# Substitutions in a minibinder against an anti-sigma factor antagonist

The target was an anti-sigma factor antagonist.

Target sequence: MPAYHDTDAAFGMRAPHPEDPRVVALWGELDILAAHHLADRLQNLFPGQGGTLVADLRDVTFLDCSGLSMLLRVQERLRARQARLILVLTDPFLLRVIRLAGLADALRVAADLDSALSWPTRDVPA

Starting binder sequence: MSEESELQEEFIRIMEAFNERRQRLFEAYIRAKENGNEEMAEIIKREMRRQRKSDHEFLKEFLERN

Structure prediction before any mutation:
Amino acid sequence: MPAYHDTDAAFGMRAPHPEDPRVVALWGELDILAAHHLADRLQNLFPGQGGTLVADLRDVTFLDCSGLSMLLRVQERLRARQARLILVLTDPFLLRVIRLAGLADALRVAADLDSALSWPTRDVPA
Amino acid sequence: MSEESELQEEFIRIMEAFNERRQRLFEAYIRAKENGNEEMAEIIKREMRRQRKSDHEFLKEFLERN
Repeated sequence: MPAYHDTDAAFGMRAPHPEDPRVVALWGELDILAAHHLADRLQNLFPGQGGTLVADLRDVTFLDCSGLSMLLRVQERLRARQARLILVLTDPFLLRVIRLAGLADALRVAADLDSALSWPTRDVPA
Repeated sequence: MSEESELQEEFIRIMEAFNERRQRLFEAYIRAKENGNEEMAEIIKREMRRQRKSDHEFLKEFLERN
């Protein structure tokens, strides 16, 4: 019987995009284990006031209360510094999860990176 | 109360029930890690993953019917 080798991670965060360090990708199962291991790392990628973090969730396969709470917590800490979190998410099932959880107005969800990176500012000039 | 509001409430109850069950497994996982029992920690982590897949399938069916 082959021996089991090291632990395979069920979730992760990829290094910030070399072309745009405001973009990080998360993948896998965003559950209570992911929230435990990733929340501080995700928050610490924002250096300060006025910034935008784009979290690319297109490789995320699962999202529950703990995963959603992690995202909301990161968003609130960024908001307190006049920064924001924008999510890229296309899975129709996960989009419906967000809607039914009552979070459609609380989270900023874009359909692709271009839309996330060009997201209008809060006070768009006329 | 609207139909969408009733669906949201039922959905949230289901999600909270799944979260509560997962919370108990997570606490056991943390205790196993604190006790240095890596074999038990791995067993619990696999059970959490198994339950997550079952919960995901249930939610898919629930949403397809609503």

Nothing here was measured, and all structures and outcomes are computational predictions.

## Trial 1: L63F

Binder L63, near the end of helix 2, rested against target F93, R96 and L100, with a backbone hydrogen bond to R96. Introducing L63F improved predicted binding, and the variant became the incumbent. The phenylalanine kept those contacts and also reached target V97, so the larger ring probably filled this mostly hydrophobic patch more fully.

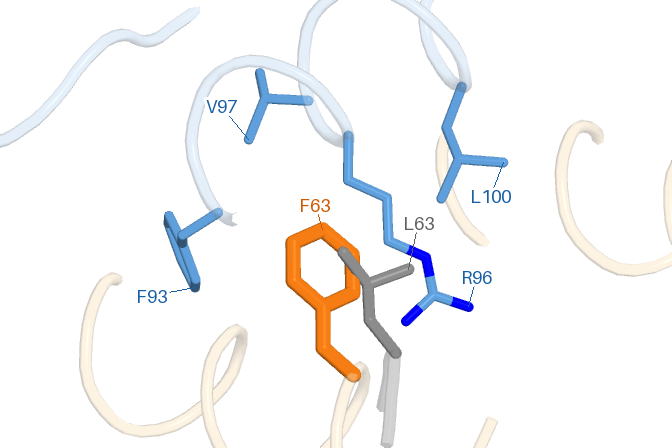
L63F is shown with the old side chain in gray, the new one in orange, and target F93, R96, V97 and L100 in blue. Only one of the repeated predictions is pictured each time, with dashes for its possible hydrogen bonds; the discussion ignores those that don't recur across predictions.

## Trial 2: G36S

Binder G36 lay in the loop between the helices and had no persistent contact with the target. G36S tied with the incumbent in predicted binding and was not kept. Serine found no lasting partner either, which likely explains the tie.

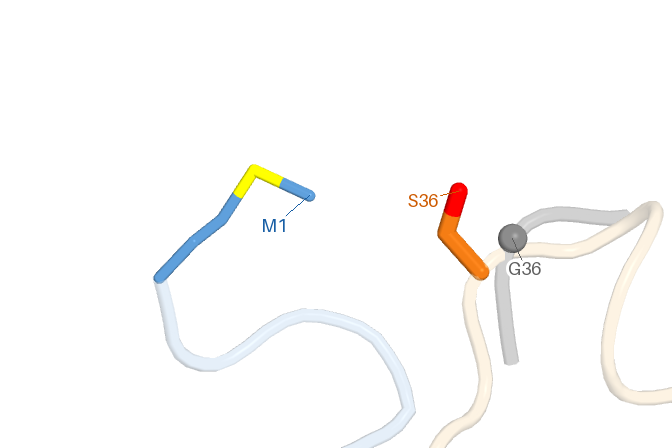
G36S is shown with target M1.

## Trial 3: R52T

Binder R52, in helix 2, lay against target E29, D31 and F62 and formed salt bridges with both acids. With R52T, predicted binding improved greatly, and this variant became the incumbent.

Threonine touched the same residues and hydrogen-bonded to D31. Nearby, binder K53 gained a salt bridge to E29, and binder H56 a hydrogen bond to the backbone of target T61. Farther off, binder Q8 switched its hydrogen bond from the backbone of target R99 to that of L100, and binder N19 lost its bond to target S66. A compact side chain may have let the helices settle better, while the neighboring lysine took over the charge pairing.

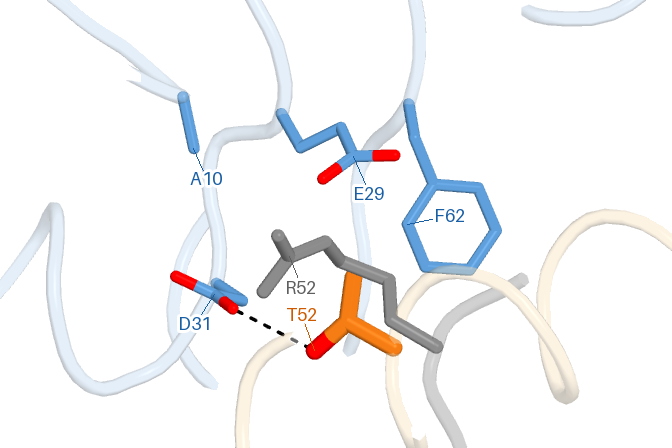
R52T is shown with target A10, E29, D31 and F62.

## Trial 4: K60R

Binder K60, in helix 2, leaned on target F93. With K60R, predicted affinity stayed where it was, so lysine remained. Arginine kept that contact and added a salt bridge to target D91, while binder H56 gained a hydrogen bond to target E29. These polar pairings may have only repaid the cost of shedding water.

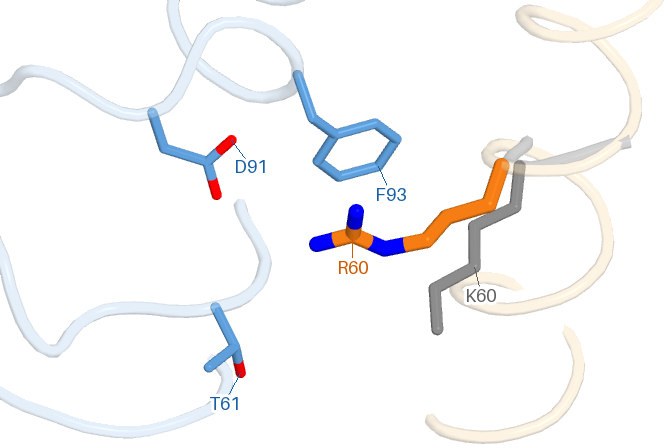
K60R is shown with target T61, D91 and F93.

## Trial 5: H56K

Binder H56, in helix 2, touched target T61, F62 and F93 and hydrogen-bonded to the T61 backbone. Introducing H56K had no appreciable effect on predicted binding, and the incumbent stood. Lysine still touched T61 and F62 but gave up F93 and the hydrogen bond. Binder R49 gained contact with target D8, which may have offset those losses.

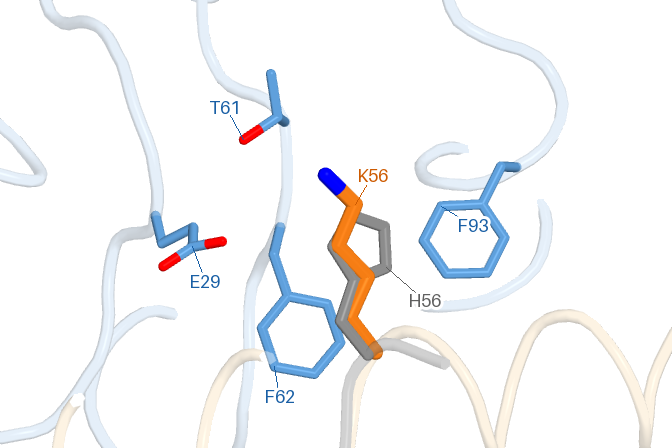
H56K is shown with target E29, T61, F62 and F93.

## Trial 6: D55N

Binder D55, in helix 2, only grazed target F62. Against D55N, the incumbent had the advantage in predicted binding and was retained. Asparagine also just brushed F62, and binder R22 gained a salt bridge to target D31. These contacts do not explain the decline.

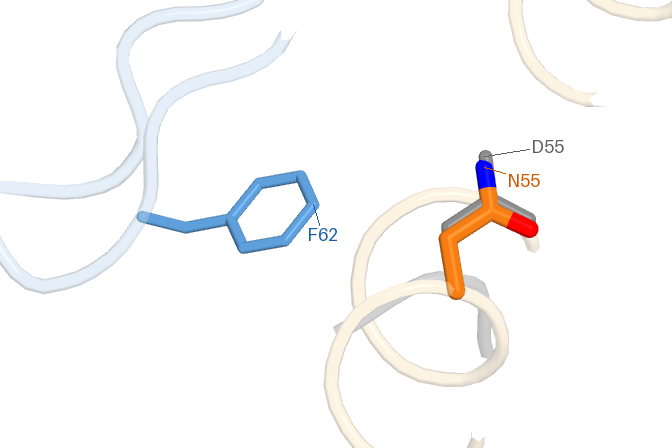
D55N is shown with target F62.

## Trial 7: N19Q

Binder N19, in helix 1, sat against target C65. Predicted binding held steady with N19Q, which was not carried forward. The longer amide kept C65 and restored the hydrogen bond to target S66. Immobilizing a more flexible side chain perhaps cost about as much as the bond returned.

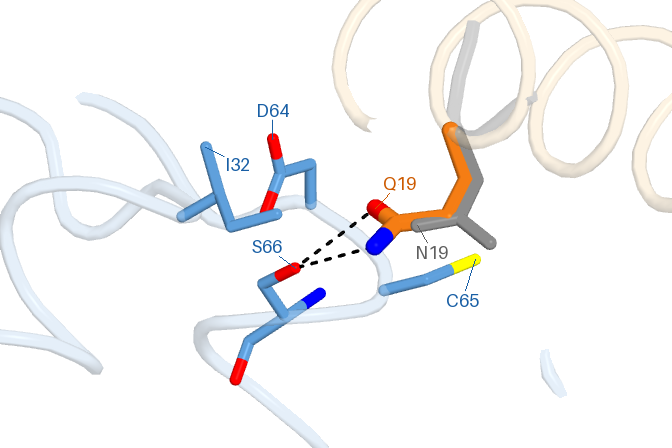
N19Q is shown with target I32, D64, C65 and S66.

## Trial 8: R22M

Binder R22, in helix 1, lay along target I32 and formed a salt bridge with target D64. With R22M, computed affinity was essentially unchanged, and arginine stayed. Methionine preserved the I32 contact without the salt bridge, suggesting that the charge pair contributed little overall.

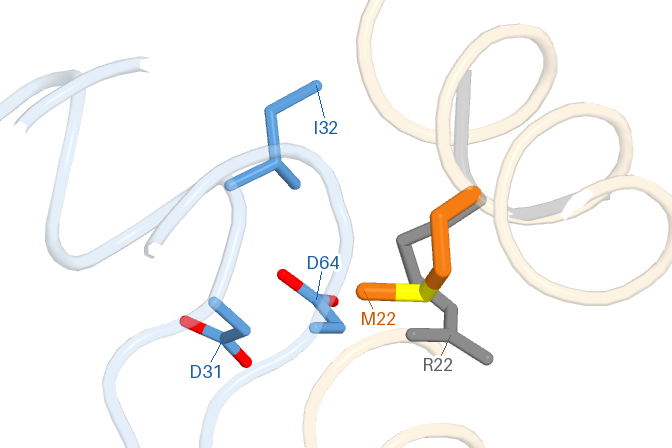
R22M is shown with target D31, I32 and D64.

## Trial 9: T52W

Binder T52 contacted target E29, D31 and F62, with a hydrogen bond to D31. Introducing T52W severely impaired predicted binding, so threonine was kept.

Tryptophan spread onto target L30, L63 and D64 as well, but lost the D31 hydrogen bond. The changes that had accompanied R52T also reversed: binder K53 lost its salt bridge, H56 lost its hydrogen bond, and Q8 and N19 returned to their earlier partners. Like arginine, the bulky ring probably kept the binder from seating well, despite touching more of the target.

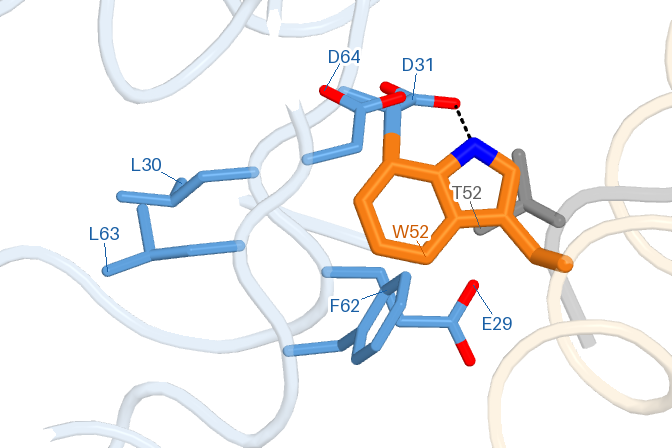
T52W is shown with target E29, L30, D31, F62, L63 and D64.

## Trial 10: R22G

R22G removed the binder side chain that touched target I32 and paired with target D64. The predicted binding comparison was a tie, leaving the incumbent in place. Glycine hardly reached I32 and could form no salt bridge. Together with R22M, this suggested that neither the charge nor the packing here was essential.

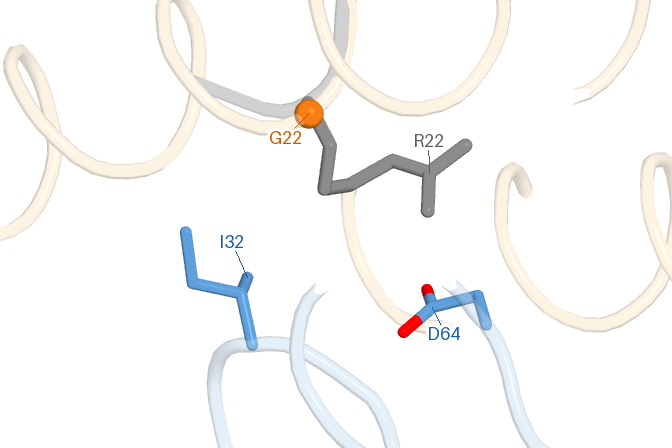
R22G is shown with target I32 and D64.

## Trial 11: E4F

Binder E4, near the start of helix 1, formed a salt bridge with target R99. Modelled binding held level with E4F, and the substitution was dropped. The ring lay against target R99 and L100, apparently trading a charge pair for packing of similar worth.

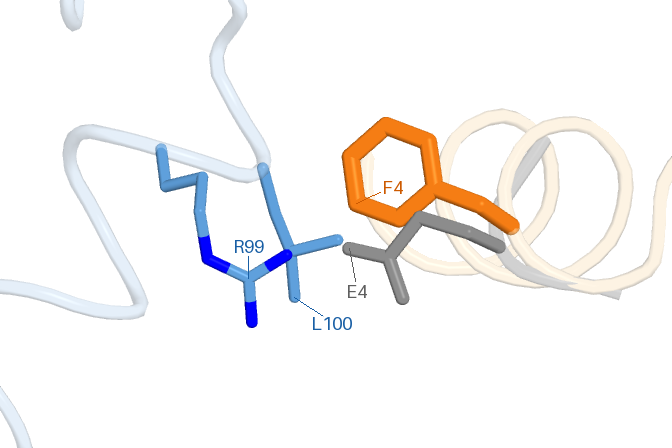
E4F is shown with target R99 and L100.

## Trial 12: F11L

Binder F11, in helix 1, nestled against target V97, L100 and A101. With F11L, predicted affinity fell sharply, and phenylalanine stayed. Leucine reached only L100, and binder Q8 lost its hydrogen bond to that residue's backbone. Although binder M15 picked up contact with V97, the smaller side chain probably left this hydrophobic patch underfilled.

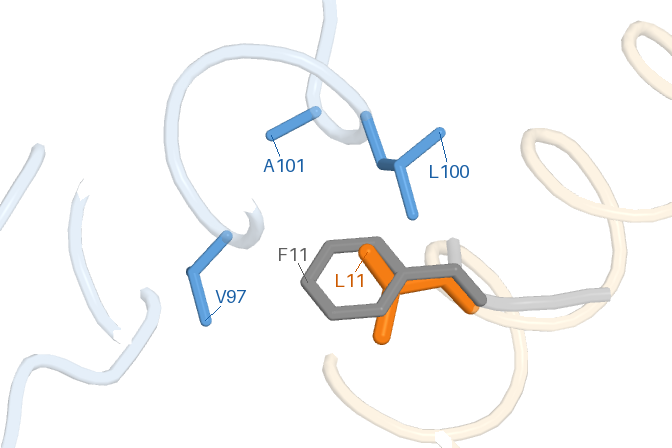
F11L is shown with target V97, L100 and A101.

## Trial 13: F11M

F11M put a flexible chain in place of the same binder ring on target V97, L100 and A101. It strongly impaired predicted binding and was discarded. Methionine held L100 and A101 but missed V97, which binder M15 again contacted. Hydrophobicity alone seemed insufficient, and the breadth and rigidity of the ring likely mattered.

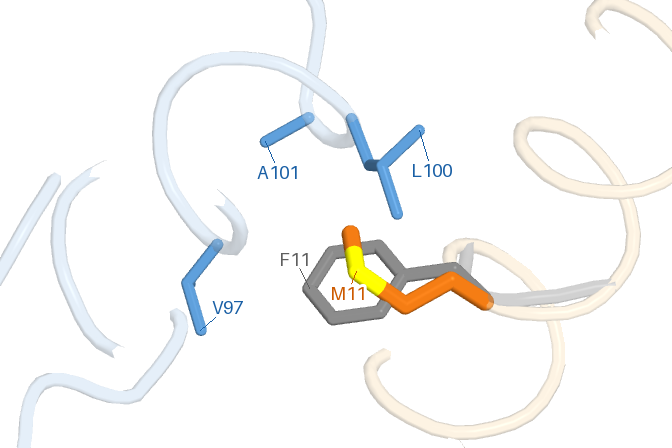
F11M is shown with target V97, L100 and A101.

## Trial 14: M15H

Binder M15, in helix 1, lay across target D64 and C65. Compared with M15H, the incumbent had a large advantage in predicted binding and remained. Histidine kept both contacts and added a hydrogen bond to the C65 backbone, but binder T52 lost its packing against target D31, as did binder H56 against target T61. The rigid, polar ring may have fitted poorly where methionine could adapt, disturbing the other helix's contacts.

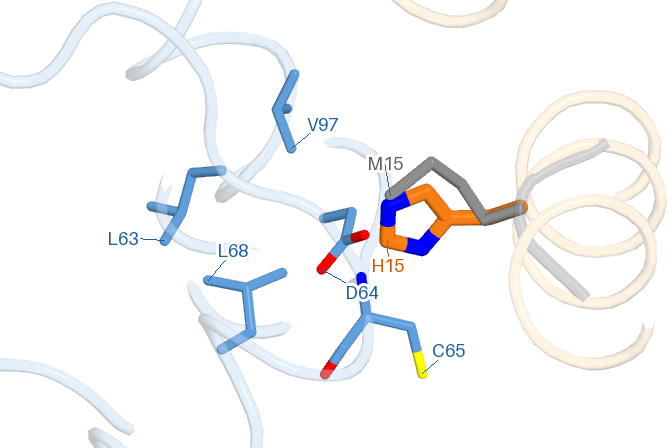
M15H is shown with target L63, D64, C65, L68 and V97.

## Trial 15: E42D

Binder E42, in helix 2, made no sustained contact with the target. Predicted binding held steady with E42D, so the incumbent was unchanged. Aspartate had no stable partner either, and shortening an unengaged side chain presumably mattered little.

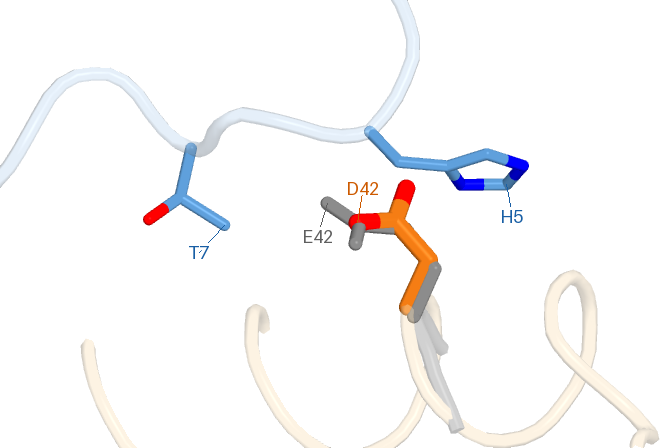
E42D is shown with target H5 and T7.

## Trial 16: Q8L

Binder Q8, in helix 1, touched target L100 and hydrogen-bonded to its backbone. With Q8L, predicted affinity fell, and glutamine was retained. Leucine still touched L100, but its side chain cannot form a hydrogen bond, which was the likely cause.

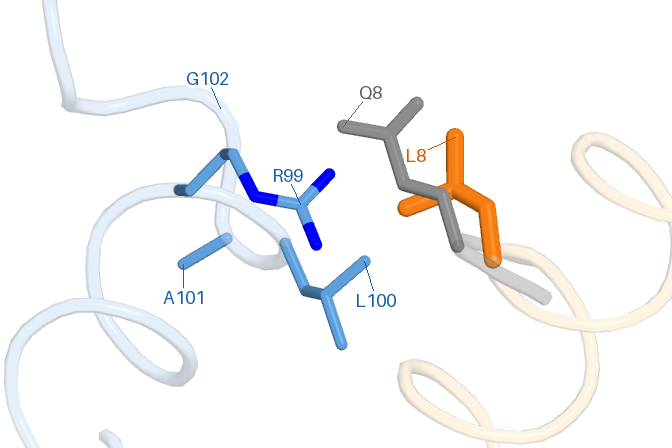
Q8L is shown with target R99, L100, A101 and G102.

## The final design: L63F with R52T

The best design overall carried L63F and R52T, and its predicted binding was far better than that of the starting binder. Its interface was modelled with confidence.

Final binder sequence: MSEESELQEEFIRIMEAFNERRQRLFEAYIRAKENGNEEMAEIIKREMRRQTKSDHEFLKEFFERN

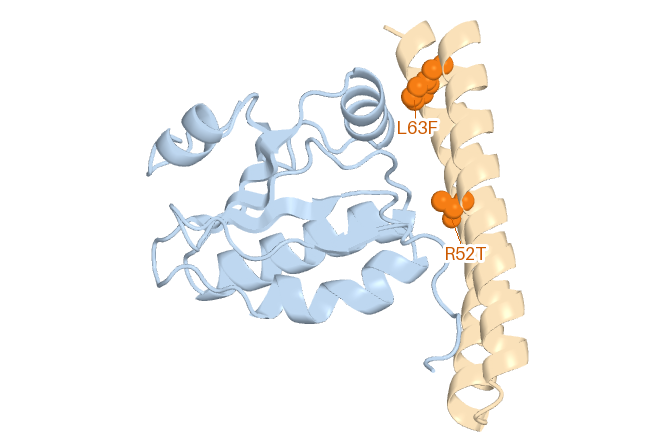
The final complex is shown with the target in pale blue, the binder in pale orange, and the side chains from R52T and L63F as orange spheres.

## What this target wants from a binder

The predictions favored aromatic side chains on the target's hydrophobic patch of F93, V97, L100 and A101. Phenylalanine beat leucine at binder position 63, and far outperformed both leucine and methionine at position 11. Beside that patch, they favored glutamine at binder position 8, probably for its hydrogen bond to the target backbone.

Around target E29, D31 and F62, the predictions favored a small polar threonine at binder position 52, and against target D64 and C65, a flexible methionine at position 15. Binder D55 was preferred over asparagine, for unclear reasons. Binder positions 4, 19, 22, 36, 42, 56 and 60 tolerated the substitutions tried, without benefit.

On these predictions, avoid bulk at binder position 52, histidine at 15, and loss of the ring at 11 or the amide at 8. An extra salt bridge or hydrogen bond did not reliably improve predicted binding, so judge each substitution by how the whole interface responds.